# Designing a minibinder against a DUF2089 protein

The target was a DUF2089 domain-containing protein from Lactobacillales.

Target sequence: MDWFVNLEREDQEFVKQLVIASGSLKQLAKIYQVSYPTVRMRLNTIIQKINFIEDNGANTFETKVMKLVIDEKLSLEVAKQIITDFREEQHE

Starting binder sequence: DEEEEESKEEIIEEFEKFAKRVKRIAKRVRRSGGDDDDNDFIISLLYILANEQLEKVEEKIARRDGDDNEELIERAEKIMAKLLKELRAQ

Predicted complex (target, then binder):
Amino acid sequence: MDWFVNLEREDQEFVKQLVIASGSLKQLAKIYQVSYPTVRMRLNTIIQKINFIEDNGANTFETKVMKLVIDEKLSLEVAKQIITDFREEQHE
Amino acid sequence: DEEEEESKEEIIEEFEKFAKRVKRIAKRVRRSGGDDDDNDFIISLLYILANEQLEKVEEKIARRDGDDNEELIERAEKIMAKLLKELRAQ
């Protein structure tokens, strides 16, 4: 399950707790001792991460650009500009 | 005499080096300022790449003979766990 293993462990635990709570964000708010809007925003962020992983994974243009930064072949500043410009072109 | 295949210890050392580079980049991203959403996106890309690298490390170790493969995989997972803690910007 590529999307699950690519989530941070804290996000993995959140997804697990959501399943245990049968999808009840109200129960999750109690478990995590935070407000309901806070839990809802956390879930939406996780959904965005999952969608990105499932559509693209480590083979996306953006991950390839960042791999060059990790390999010290490209500066972080240039990479951020490239990624920002690319994402703006993807914007409708 | 073999292909210059990495030893299991070299595989772990290279993963440690990779993790240090990713951690350094993540600190630079957080220190650069800018939009939190853009920084969070860059951090998520680092997370994806780190997880891909961990999978490669685990596959390389699992291909090898030896009774210590499970221990070495656990070491790699501990390195990853420490890295992910740093990426969360605590």

All structures and binding effects here were inferred by computation, not observed.

## The middle of helix 2

In step 1, with Leu45 to His and Leu49 to Lys, the binder was predicted to grip the target far worse. The two leucines had covered the target's Phe52, Met66 and Ile70, and without them no reliable pose emerged. This greasy surface probably suited polar side chains poorly.

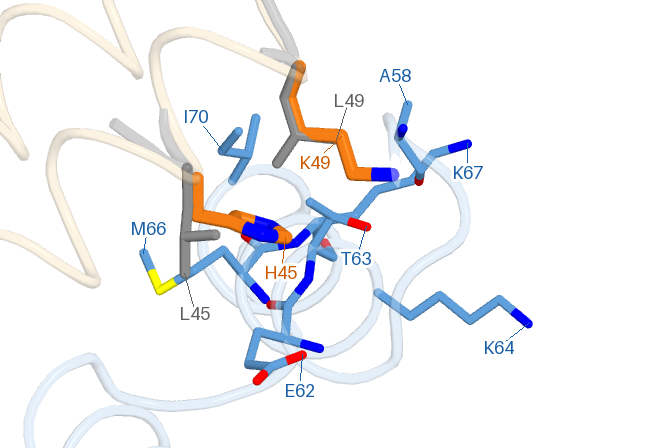
Leu45 to His and Leu49 to Lys near the target's Met66 and Ile70, with old side chains gray, new ones orange and target residues blue. Dashes in these pictures mark polar contacts in a single prediction; the discussion ignores those that don't recur across predictions.

With Ser44 to Gly in place in step 2, the modelled target was engaged better. Serine had made no lasting contact, while glycine grazed the target's Phe52 in a shifted pose. Removing the side chain may have let the helix settle closer. The edit was kept.

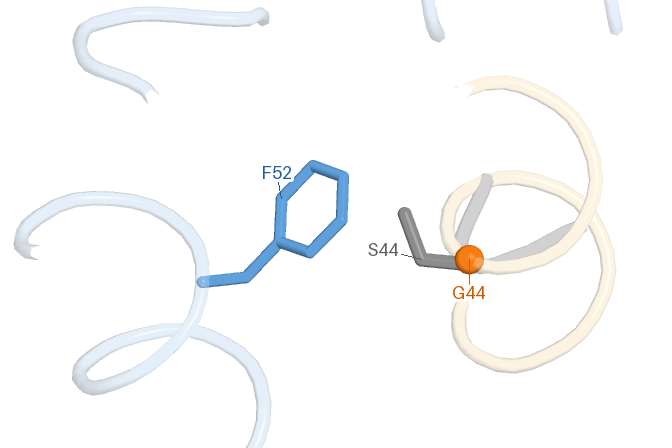
Ser44 to Gly beside the target's Phe52.

In step 3, Arg28 to Tyr on helix 1 and Leu49 to Trp made for a worse predicted binder. Tyrosine gave up arginine's salt bridge to the target's Glu77, and tryptophan lost leucine's contact with the target's Thr63. Either could have been responsible.

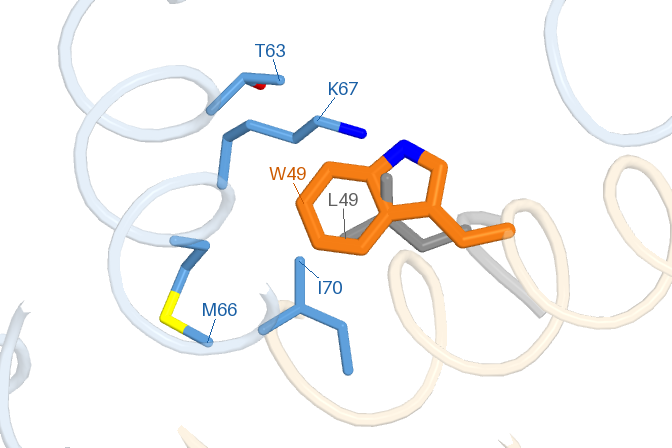
Leu49 to Trp by the target's Thr63, Met66, Lys67 and Ile70.

Given Leu45 to Tyr and Glu52 to His in step 4, expected binding was greatly diminished. Histidine lost a salt bridge to the target's Lys49. Tyrosine reached the target's Ile83, but the pose moved and the binder's Phe41 lost contact with that residue, suggesting crowding.

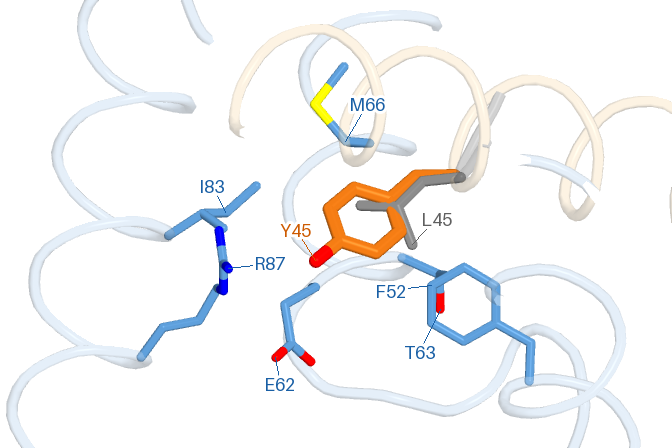
Leu45 to Tyr among the target's Phe52, Met66 and Ile83.

## Along helix 2 and across to helix 3

In step 5, Glu55 to Asp was predicted to reduce affinity compared with the best design so far. Glutamate had formed a salt bridge with the target's Arg42. Aspartate, one carbon shorter, apparently could not reach it.

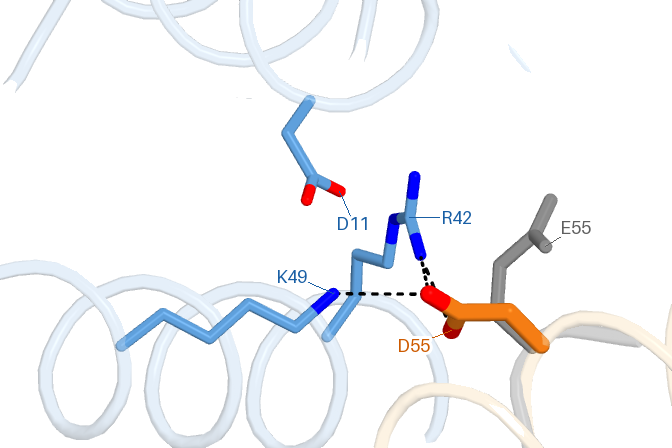
Glu55 to Asp near the target's Arg42.

With Glu55 to Val and, on helix 3, Met80 to Leu, the step 6 model gripped the target better. Valine lay against the target's Met41 and Arg42, while leucine only brushed Met41. Nonpolar contact could perhaps replace the salt bridge, although neither edit was tested alone. Both were carried forward.

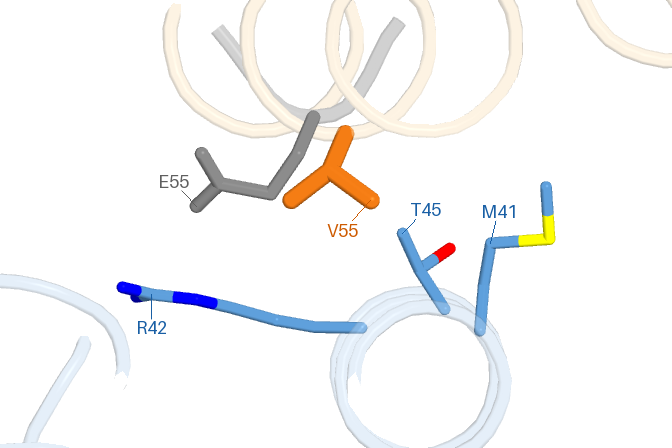
Glu55 to Val by the target's Met41 and Arg42.

With Leu45 to Phe in place in step 7, the target was predicted to be engaged worse. The ring added contacts with the target's Ala58 and Thr63, but the binder's Asn39 lost its hydrogen bond to the target's Lys80. Extra bulk seemed to unsettle neighboring interactions.

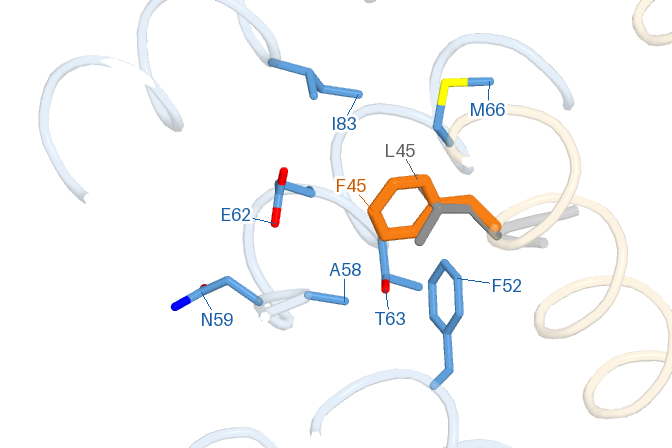
Leu45 to Phe among the target's Phe52, Ala58, Thr63 and Met66.

In step 8, Glu58 to Lys and Leu80 to Ala made for a worse binder in the model. A hydrogen bond from glutamate to the target's Thr38 disappeared, as did leucine's light touch on the target's Met41. The pose shifted, and neither replacement found a partner.

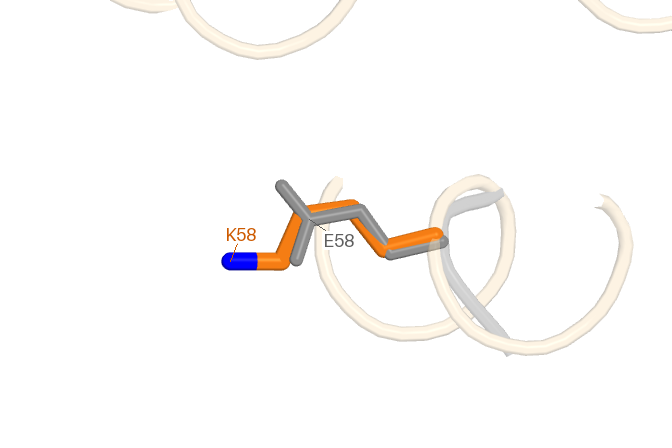
Glu58 to Lys, with no target residue close enough to draw.

## The two ends of helix 2

Given Phe41 to Arg and Asn51 to Ser in step 9, the model expected diminished binding. Arginine formed a salt bridge with the target's Glu62, but left its Phe52 and Ile83 and sat near the like-charged Arg87. Serine lost asparagine's hydrogen bond to the target's Gln48.

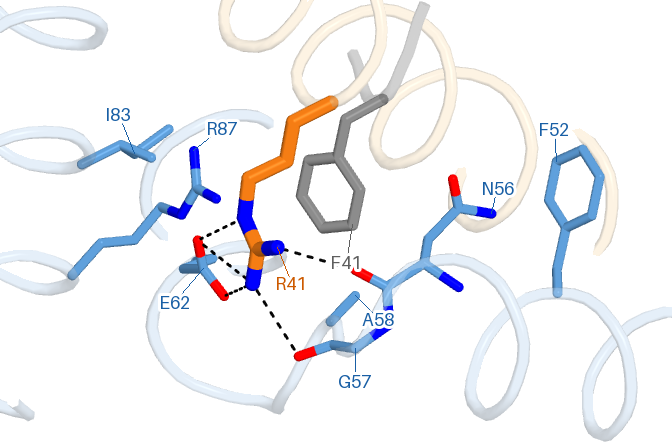
Phe41 to Arg among the target's Phe52, Glu62, Ile83 and Arg87.

In step 10, Phe18 to Gln on helix 1 and Glu59 to Leu were predicted to enhance affinity. Glutamine let go of the target's Ile70. Leucine gave up a salt bridge to the target's Arg42 and rested on its Val34 and Thr38. That nonpolar contact may have helped, but the two edits were not separated. Both were kept.

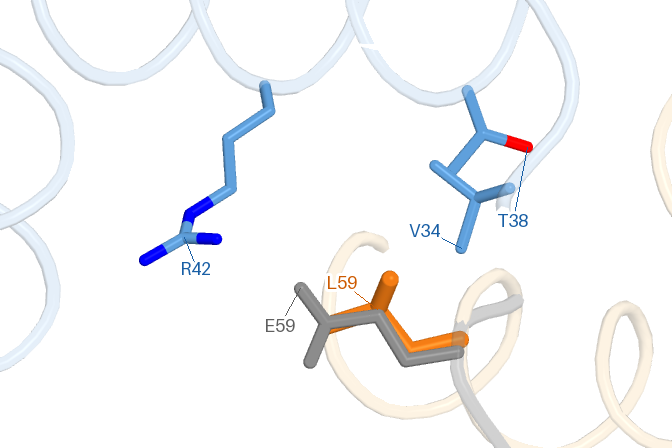
Glu59 to Leu near the target's Val34, Thr38 and Arg42.

With Phe41 to Trp and Asn51 to Glu, the step 11 binder had a far worse predicted grip. Glutamate hydrogen-bonded to the target's Gln48, but tryptophan left the target's Phe52 for its Lys80, and the binder's Ile42 and Leu46 both came off the target's Met66. The larger ring may not have fitted.

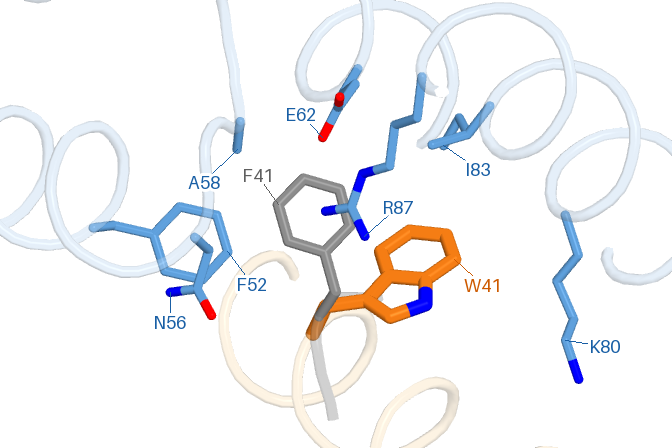
Phe41 to Trp near the target's Phe52, Lys80 and Ile83.

With Ile48 to Val and Ala62 to Ser in place in step 12, modelled engagement was worse. Valine still met the target's Lys49 and Phe52, while serine touched the target's Val34 more lightly than alanine had. Such small differences did not clearly explain the result.

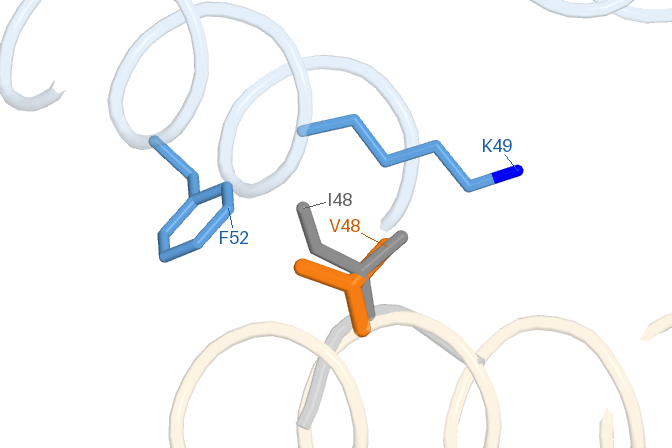
Ile48 to Val beside the target's Lys49 and Phe52.

In step 13, Phe41 to Tyr made for a worse predicted binder. Tyrosine kept all of phenylalanine's contacts and added hydrogen bonds to the target's Glu62 and Arg87, so the contacts offered no explanation. Possibly those bonds did not repay the cost of stripping water from the hydroxyl.

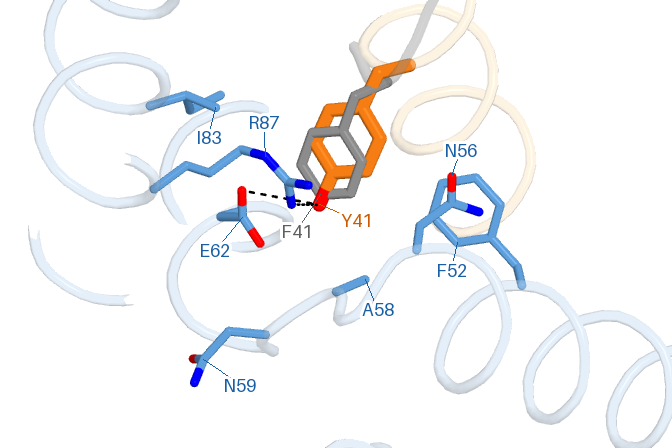
Phe41 to Tyr between the target's Glu62 and Arg87.

## Helix 1 and the other contact patches

Given Ile25 to Leu, Tyr47 to Glu and Glu58 to Gln in step 14, expected binding improved. On helix 1, leucine held the target's Val69 and Ile70 but lost its Leu76. The other two positions had little target contact before or after, and the binder's Ala62 newly met the target's Gln33. No clear cause stood out, and all three edits were carried forward.

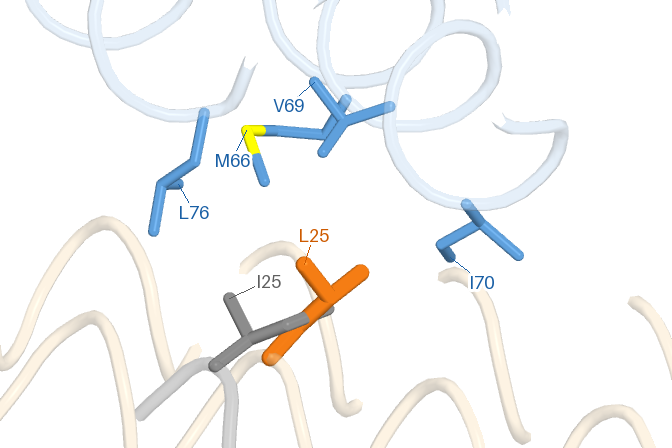
Ile25 to Leu by the target's Val69, Ile70 and Leu76.

In step 15, Leu59 to Met and, on helix 3, Glu70 to Tyr were predicted to reduce affinity sharply. Methionine stayed on the target's Tyr32 while trading its Glu10 for Val34. Tyrosine lost glutamate's contact with the target's Ser35, and the binder's Glu77 left the target's Met41, so helix 3 may have loosened.

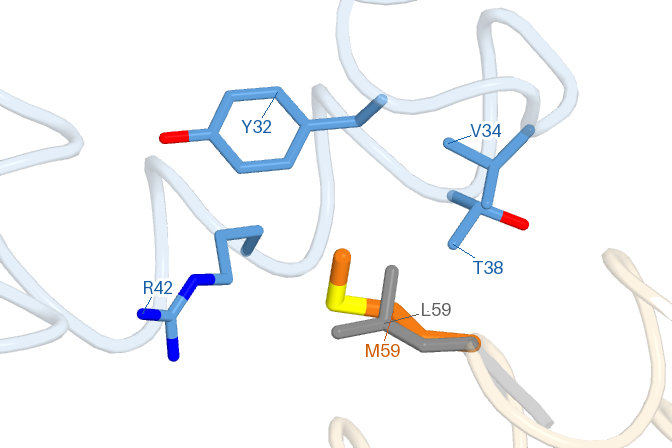
Leu59 to Met near the target's Tyr32 and Val34.

With Gln18 to Phe, Ile42 to Leu and Leu84 to Lys, the step 16 model gripped the target far worse. Phenylalanine regained the target's Ile70, and position 84 stayed out of contact. Leu42 left the target's Met66 and Ile83 for its Lys80, which lost its hydrogen bond to the binder's Asn39. The altered branching at position 42 was a plausible but unproven cause.

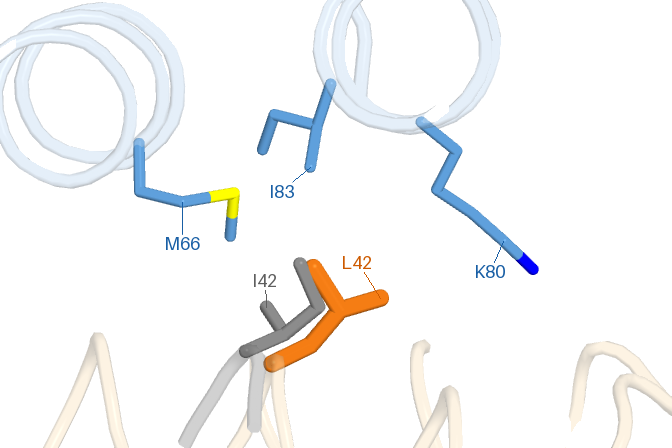
Ile42 to Leu among the target's Met66, Lys80 and Ile83.

With Arg28 to Glu and Leu45 to Phe in place in step 17, predicted engagement was far worse. Phe45 made the same contacts as in step 7, where it had been unfavorable alone. Reversing the charge at position 28 broke the salt bridge to the target's Glu77, probably adding to the loss.

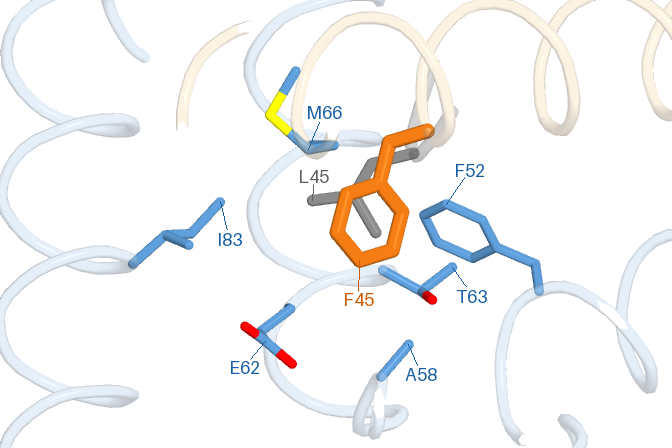
Leu45 to Phe by the target's Phe52, Glu62 and Met66.

In step 18, Arg28 to Phe and Asn51 to Thr made for a far worse predicted binder. The new side chains still met the target's Leu76 and Thr45, respectively, but the salt bridge to its Glu77 was gone again. The binder also lost contact with the target's Tyr32 and Gln33.

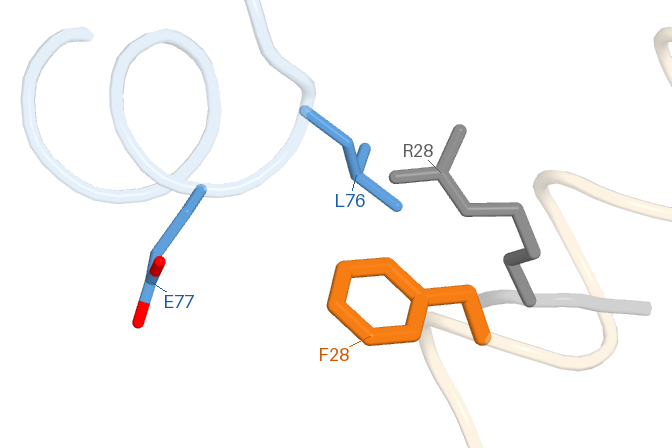
Arg28 to Phe beside the target's Leu76 and Glu77.

## The interface as a whole

The best design overall came from step 14 and combined the edits of steps 2, 6, 10 and 14. It was predicted, with a confidently modelled interface, to bind far better than the starting design.

Final binder sequence: DEEEEESKEEIIEEFEKQAKRVKRLAKRVRRSGGDDDDNDFIIGLLEILANEQLVKVQLKIARRDGDDNEELIERAEKILAKLLKELRAQ

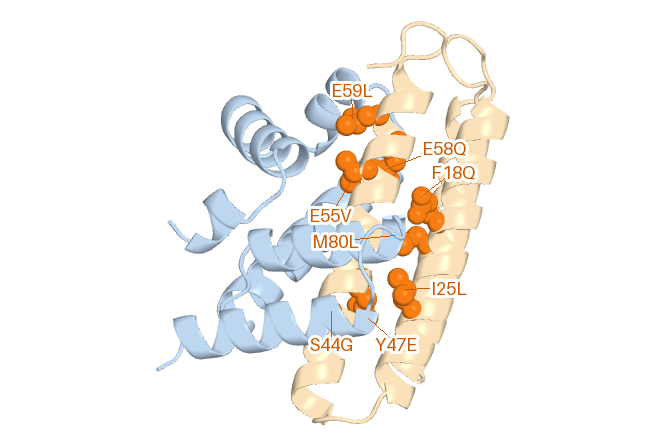
The final complex, with the target pale blue, the binder pale orange and side chains that differ from the start as orange spheres.

The predictions favored a closely fitted nonpolar core on the binder's helix 2. Phe41, Ile42, Leu45, Leu46, Ile48 and Leu49 covered the target's Phe52, Met66, Ile70 and Ile83, with tiny glycine preferred to serine at position 44. On helix 1, aliphatic Val22, Leu25 and Val29 extended this cover along the target's Val69, Ile70 and Leu76.

At the edges, the favored designs had the binder's Arg28 paired with the target's Glu77, and the binder's Ser32 and Asn39 hydrogen-bonded to the target's Lys80. They also carried nonpolar Val55 and Leu59, near the target's Arg42 and Tyr32. The evidence for positions 28, 55 and 59 came mostly from combined edits.

The predictions argued against larger or more polar side chains at binder positions 41, 45 and 49, against aspartate at 55, and against removing the positive charge at 28. In the core, they favored keeping the existing fit over adding bulk or hydrogen bonds.